Side-chain changes in a minibinder against an actinomycete monooxygenase

The site on this monooxygenase from Actinomycetes posed a mixed chemical problem. Methionines and aromatic rings lay among charged helical residues, beside a strand with backbone groups available for hydrogen bonding. A binder had to cover the greasy parts while leaving the polar groups with either a partner or access to water.

Target sequence: MSQDSRQDADVAPVTFVNVIEVPADQVERFVATWRERARIMSTAPGFRDSRLHRALSSETRFQLINVAHWDSRGAWQAAMANPEFRARMRALEDDPDITVSANPALYEVVAGFGEQLDE

Starting minibinder, 75 residues: MSEEELEEVFEKYLELLEKLKEGFKRAPSPSFFLNVAYIFGIDATEEYFEYGNAEKFEVAVEQFEYYLEMFLKRQ

A model of the two together, with the target as the first chain:
Amino acid sequence: MSQDSRQDADVAPVTFVNVIEVPADQVERFVATWRERARIMSTAPGFRDSRLHRALSSETRFQLINVAHWDSRGAWQAAMANPEFRARMRALEDDPDITVSANPALYEVVAGFGEQLDE
Amino acid sequence: MSEEELEEVFEKYLELLEKLKEGFKRAPSPSFFLNVAYIFGIDATEEYFEYGNAEKFEVAVEQFEYYLEMFLKRQ
Repeated sequence: MSQDSRQDADVAPVTFVNVIEVPADQVERFVATWRERARIMSTAPGFRDSRLHRALSSETRFQLINVAHWDSRGAWQAAMANPEFRARMRALEDDPDITVSANPALYEVVAGFGEQLDE
Repeated sequence: MSEEELEEVFEKYLELLEKLKEGFKRAPSPSFFLNVAYIFGIDATEEYFEYGNAEKFEVAVEQFEYYLEMFLKRQ
């Protein structure tokens, strides 16, 4: 077997998921700052889409989940070097009015059903 | 990239791996910067050991360092 599978994995689509814990009274401020970060990422090569989901119940521990789709792992990795995105992330960490815990990671689809969604 | 430049980047990578291990002992989750640093640490490892791509290794190490240092400064 050749090493071509490595190159294919670098160009296979990936899903970025960030599971976010943030106090309910800070959700609107988080969403506002997220829009600016998402706008920057939307200009990156290989970006497909990004959605920020809010829990329907205030009882749900993780009030926000970001799900984003990229053409490849490499595309997402390159976008994370963008200086404006990095500056916005620093601003988020320095914001005294937002207390956020997050667990971001990259995923691949391994099973699915239903109609084809955005590609 | 010269062999000497690659050795310097590799030495930095080794230092970052030790800091990453300490970071997870202190804050195993949930931390955005720590988890992103981990992703780039894996990328750097693959570029060096599996693919031998020195230029991509250097880029991955820069990203590894950036996100790990952002985490460490906020502790």

All structures and outcomes here were computed rather than measured, with each effect judged by comparing predicted interfaces. Every mutant was made from, and compared with, the best design up to that point, called the reference.

The first mutant changed glutamine 63 to methionine in the binder's third helix. The glutamine had hydrogen bonded to the target's Arg86 and the backbone of Gln77, and rested against Ala81. In summary, the prediction was a large setback. No reliable binding pose emerged, which suggested that the amide's hydrogen bonds helped hold the binder in place.

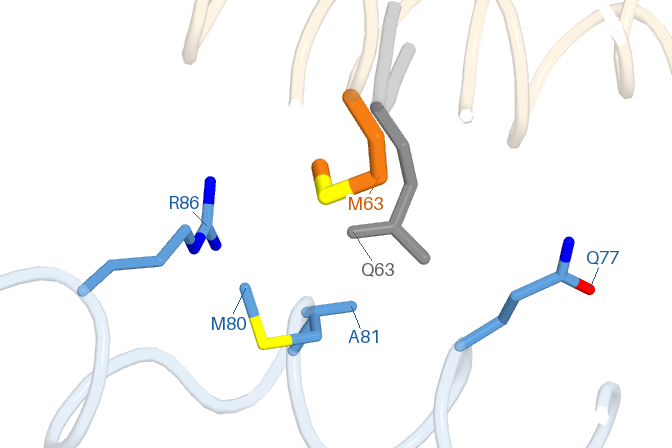
Glutamine 63 (gray) to methionine (orange), with target residues Gln77, Met80, Ala81 and Arg86 in blue. Throughout, dashed lines are the polar contacts of just the one model drawn; some don't hold up in repeat predictions, and the text doesn't count them.

Changing glutamine 63 to leucine put a branched hydrocarbon at the same contact with target Gln77, Ala81 and Arg86. With this change, predicted binding went down sharply. Again the binder could not be placed with confidence. Both replacements were near glutamine in size, so filling the space was apparently no substitute for polar contacts.

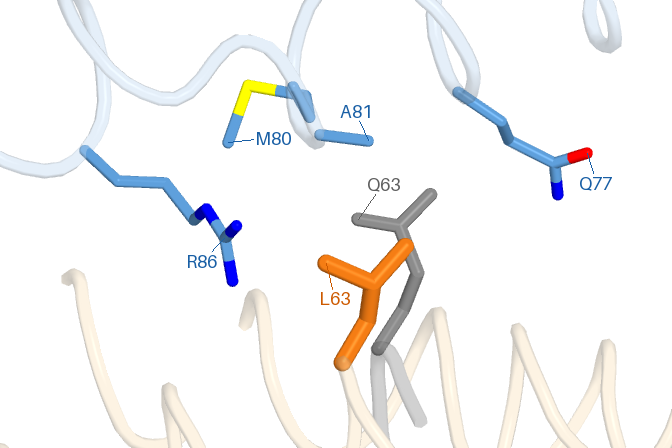
Glutamine 63 to leucine, with target Gln77, Met80, Ala81 and Arg86.

In the binder's second helix, phenylalanine 40 to asparagine replaced a ring that lay against target Trp76, Gln77 and Met80. The prediction placed it below the reference. Asparagine made a hydrogen bond to Gln77, but this probably could not repay the lost nonpolar contact with the tryptophan and methionine.

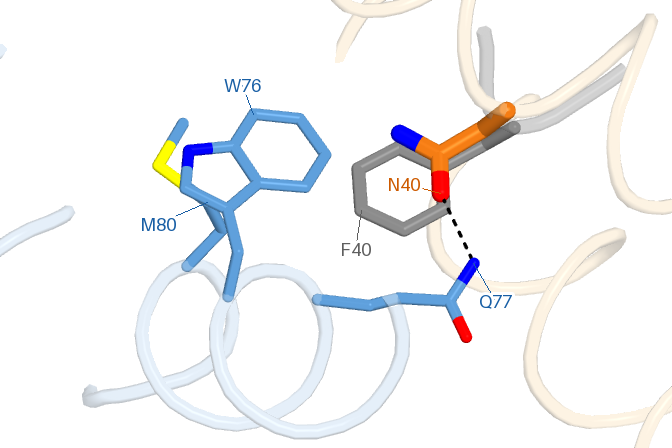
Phenylalanine 40 to asparagine, beside target Trp76, Gln77 and Met80.

Isoleucine 42 to serine altered a residue in the same helix that had no consistent contact with the target. The computed verdict was an improvement, and the change was kept. Serine made no lasting contact either, but binder Pro30 now met target Asn103, and binder Val36 met target Pro104. The benefit may have been indirect, through a small shift in how the binder sat.

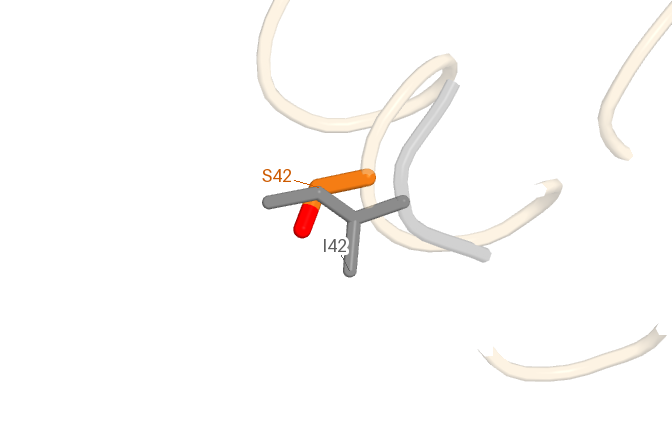
Isoleucine 42 to serine, with no target residue near enough to draw.

Next came aspartate 43 to leucine. In the new reference, the aspartate formed a salt bridge with target Arg73 and a hydrogen bond with Gln77. With leucine there, modelled binding went down. The new side chain leaned on both residues without bonding to either, and a greasy group was plausibly a poor neighbor for their polar ends.

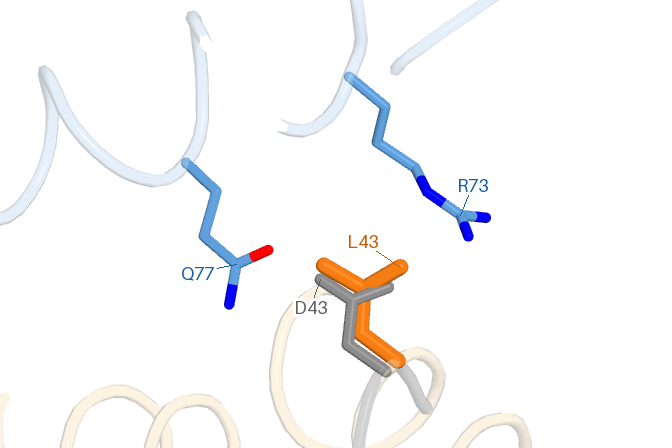
Aspartate 43 to leucine, with target Arg73 and Gln77.

Proline 30 to arginine changed the binder loop before the second helix, where proline touched target Asn103 and shared a backbone hydrogen bond with Ala102. The calculation ranked it below the reference. Arginine kept that bond and added contacts with target Ser101, but left Asn103 and came close to Arg61. Repulsion between the arginines, or loss of proline's rigidity, could have outweighed the additions.

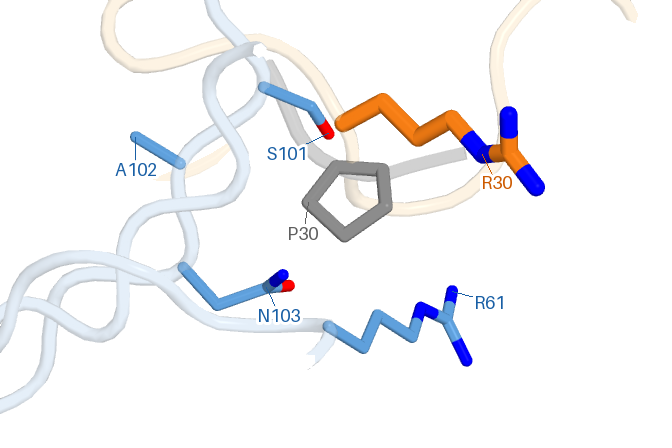
Proline 30 to arginine, near target Arg61, Ser101, Ala102 and Asn103.

Tyrosine 66 to phenylalanine took the hydroxyl from a third-helix residue that lay along target Arg86 and hydrogen bonded to Arg90. The predicted result was a setback. Phenylalanine touched both arginines but could not make the bond, and binder Arg74 switched its salt bridge from target Asp94 to Glu93. The hydroxyl seemed to help organize this charged corner.

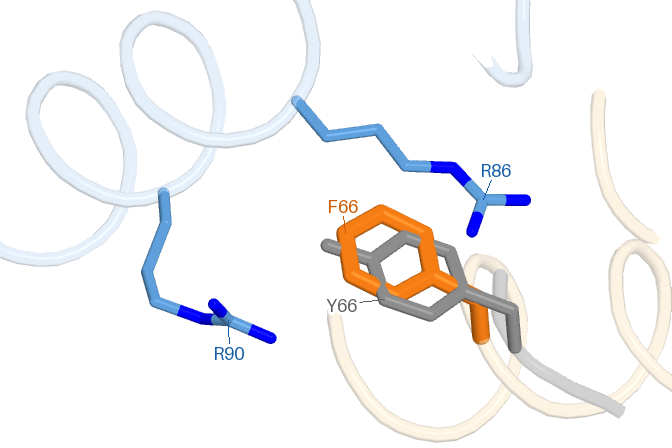
Tyrosine 66 to phenylalanine, with target Arg86 and Arg90.

Alanine 60 to leucine enlarged a third-helix residue that had made no regular target contact. With this change, predicted binding went up, and the mutant became the reference. Leucine reached target Gln77, while binder Ile39 gained contact with target Ala105 and binder Arg74 paired with target Glu93. The longer side chain probably covered surface that alanine could not reach.

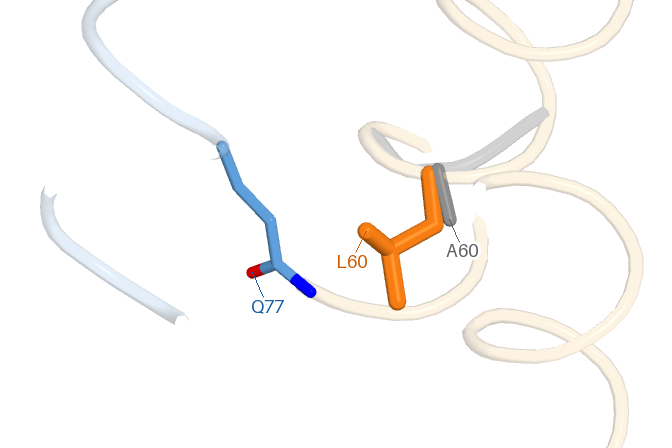
Alanine 60 to leucine, beside target Gln77.

Valine 36 to lysine changed a second-helix residue nestled against target Met80 and Pro104. The prediction placed it far below the reference, with no dependable pose. The likely reason was the cost of stripping water from a charged amine in a nonpolar spot, perhaps compounded by lysine's length.

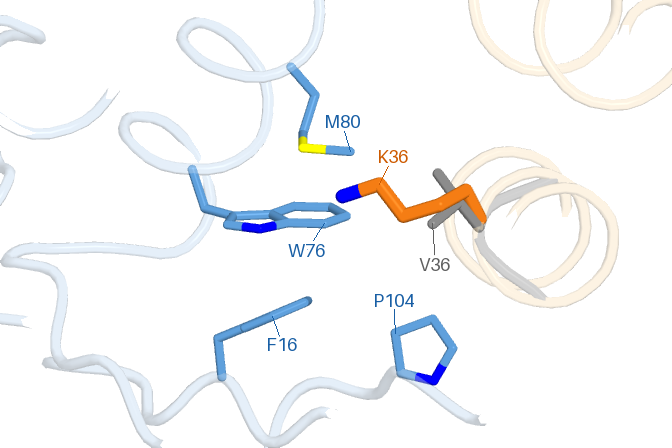
Valine 36 to lysine, laid onto the earlier design's pose, with target Phe16, Trp76, Met80 and Pro104.

Glutamate 47 to aspartate shortened a second-helix side chain that formed a salt bridge with target Arg6. In the calculation, this was a setback. Aspartate held no steady contact, binder Tyr51 also lost touch with Arg6, and binder Lys56 traded its proximity to Arg6 for another like charge, target Arg73. Any of these shifts might have contributed.

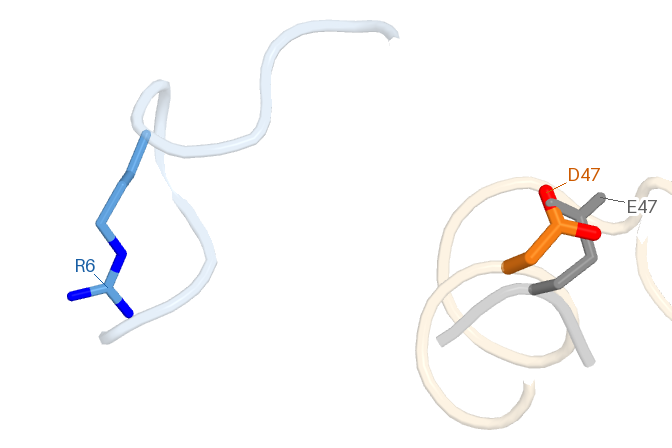
Glutamate 47 to aspartate, with target Arg6.

Glutamate 47 to asparagine both shortened and neutralized that partner of target Arg6. Predicted binding stayed about level, and the reference kept its glutamate. The salt bridge vanished here too, so its loss alone could not explain the aspartate result. The accompanying rearrangements may have mattered more.

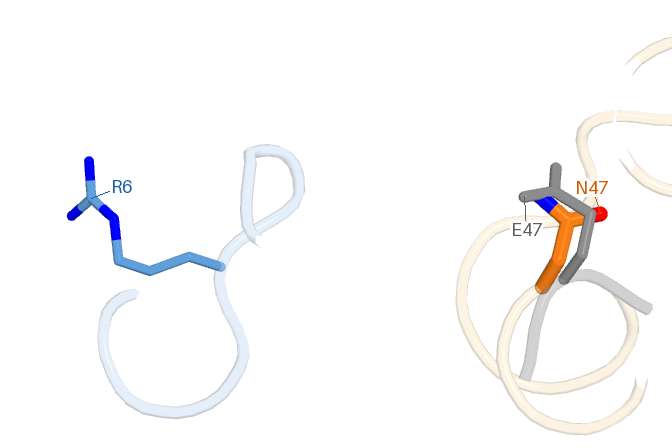
Glutamate 47 to asparagine, with target Arg6.

Back in the binder loop, serine 29 to lysine replaced a residue that only grazed target Ser101. The computed ranking put it above the reference, and it was carried forward with Ser42 and Leu60. Lysine hydrogen bonded to the backbone of target Val100, probably giving the loop another hold on the strand. Binder Phe33 also gained contact with target Arg90, although binder Arg74 moved near that like charge and lost its salt bridge to Glu93.

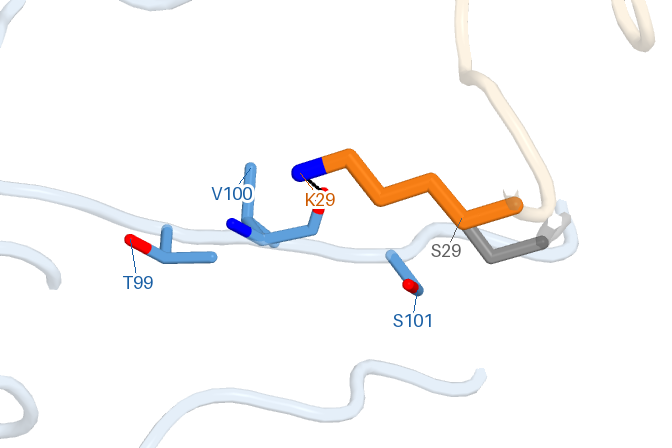
Serine 29 to lysine, near target Thr99, Val100 and Ser101.

Phenylalanine 32 to isoleucine changed the start of the second helix, where the ring touched target Met80, Met89, Ala102 and Pro104. The predicted outcome was a large setback. Isoleucine reached only Met89 and Ala102, and binder Lys29, Phe33 and Val36 each lost a contact. The ring apparently spanned the target's helical and strand surfaces and helped seat its own neighbors.

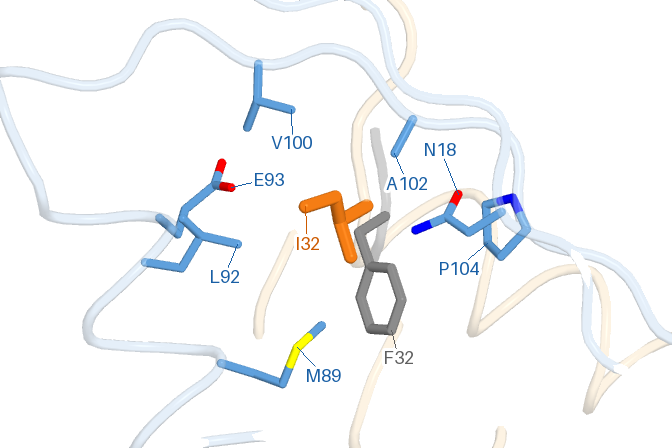
Phenylalanine 32 to isoleucine, among target residues including Met89, Ala102 and Pro104.

Tyrosine 67 to isoleucine replaced a third-helix ring that lay against target Met80 and Arg86 and hydrogen bonded to the Met80 backbone. Modelled binding fell steeply. Isoleucine kept only Arg86. Despite some new contacts elsewhere, binder Lys29, Val36 and Leu60 let go of target Val100, Met80 and Gln77, respectively. Tyrosine's reach and hydroxyl may both have mattered, but this mutant could not separate them.

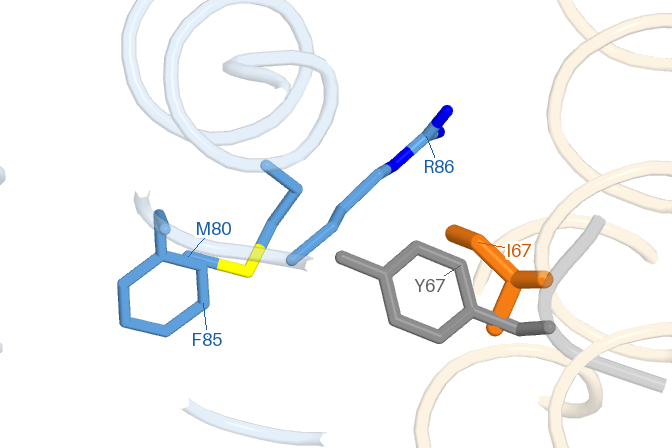
Tyrosine 67 to isoleucine, with target Met80, Phe85 and Arg86.

Aspartate 43 to leucine was then tried in the updated reference, where aspartate still bonded to target Arg73 and Gln77. The prediction again placed it below the reference. Leucine now touched only Arg73, consistent with a bulky hydrocarbon being ill suited to this polar patch.

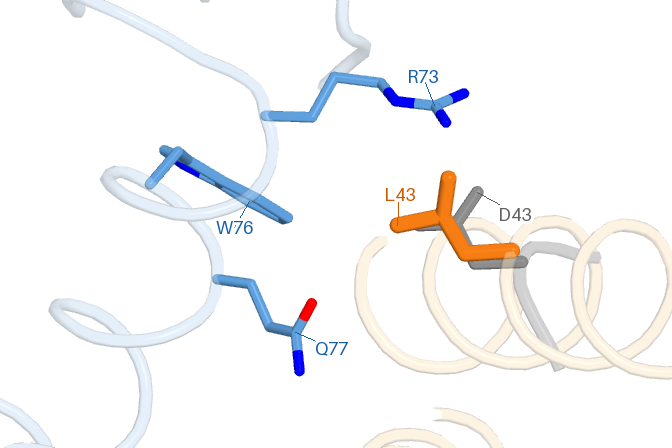
Aspartate 43 to leucine, beside target Arg73, Trp76 and Gln77.

Aspartate 43 to glycine removed the side chain that engaged target Arg73 and Gln77 altogether. The computed verdict was a neutral change, and it was not kept. Glycine made no persistent contact, so aspartate's bonds appeared dispensable. Leucine's penalty more likely came from what it introduced, perhaps by keeping water from polar groups.

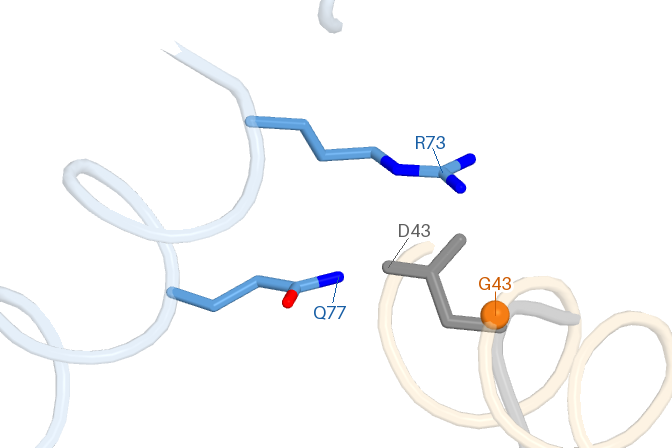
Aspartate 43 to glycine, with target Arg73 and Gln77.

Serine 31 to alanine removed a hydroxyl from a binder loop residue that just brushed target Ala102. With this change, predicted binding went down. Alanine made the same faint contact, but binder Lys29 lost its bond to target Val100 and binder Pro30 came away from target Ser101. Serine may have shaped the loop or capped the following helix, as it often does in proteins.

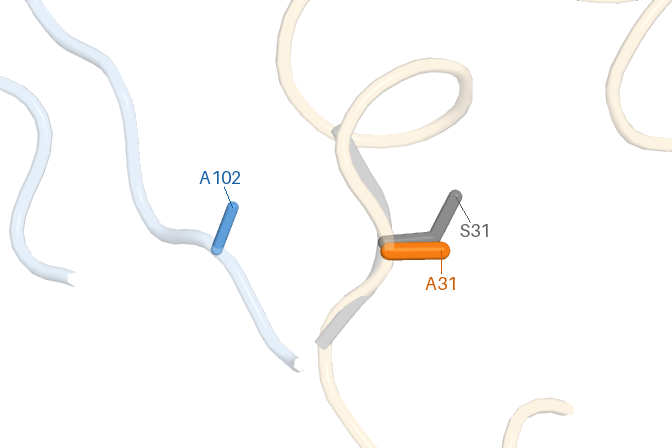
Serine 31 to alanine, near target Ala102.

Phenylalanine 32 to threonine put a small polar residue in place of the ring contacting target Met80, Met89, Ala102 and Pro104. The calculation ranked it below the reference. Threonine retained only Met89, and binder Lys29 and Val36 again lost contacts, pointing to an underfilled site. Binder Pro30 gained a backbone hydrogen bond to target Ser101, but the contacts did not clearly explain why threonine cost less than isoleucine.

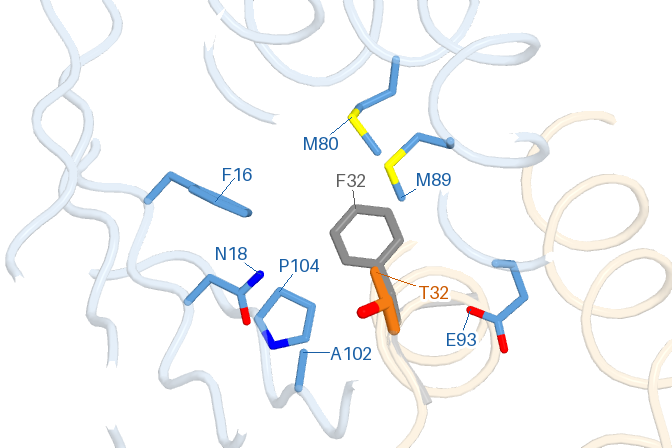
Phenylalanine 32 to threonine, among target residues including Met80, Met89, Ala102 and Pro104.

Tyrosine 51 to asparagine changed a second-helix residue that by then had no stable target contact. In summary, the prediction was a neutral change, and tyrosine stayed. Asparagine skimmed target Asp10, and binder Glu46 drew near that like charge. The position seemed too peripheral to matter much.

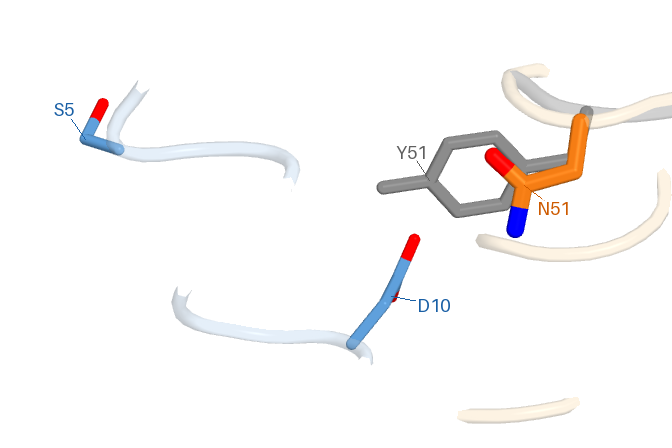
Tyrosine 51 to asparagine, near target Ser5 and Asp10.

The best design overall combined isoleucine 42 to serine, alanine 60 to leucine and serine 29 to lysine. It ranked far above the start in the predictions, with a confidently modelled interface.

Its sequence: MSEEELEEVFEKYLELLEKLKEGFKRAPKPSFFLNVAYIFGSDATEEYFEYGNAEKFEVLVEQFEYYLEMFLKRQ

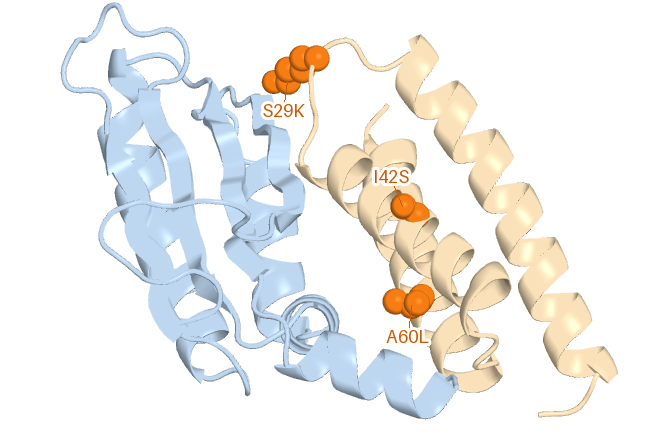
The whole final complex, with the target pale blue, the binder pale orange and side chains that differ from the start as orange spheres.

For this target, the predictions favored a nonpolar center, with aromatic rings at binder positions 32 and 40 and a compact hydrophobe at 36 covering target Trp76, Met80, Met89 and Pro104. Beside it, they favored side chains that both packed and hydrogen bonded, namely binder Gln63, Tyr66 and Tyr67, along with a leucine at 60 to reach target Gln77. Against the target strand, the preferred binder loop held Lys29, Pro30 and Ser31, while serine beat isoleucine at 42 without direct contact.

The changes to avoid, by these predictions, were shrinking the central rings, putting a charge at 36, removing the hydrogen-bonding groups at 31, 63 or 66, and placing arginine at 30 near target Arg61. Binder positions 43, 47 and 51 were more forgiving, though leucine at 43 and aspartate at 47 were disfavored. The salt bridges at 43 and 47 appeared to count for much less than a well-filled center and the hydrogen bonds around it.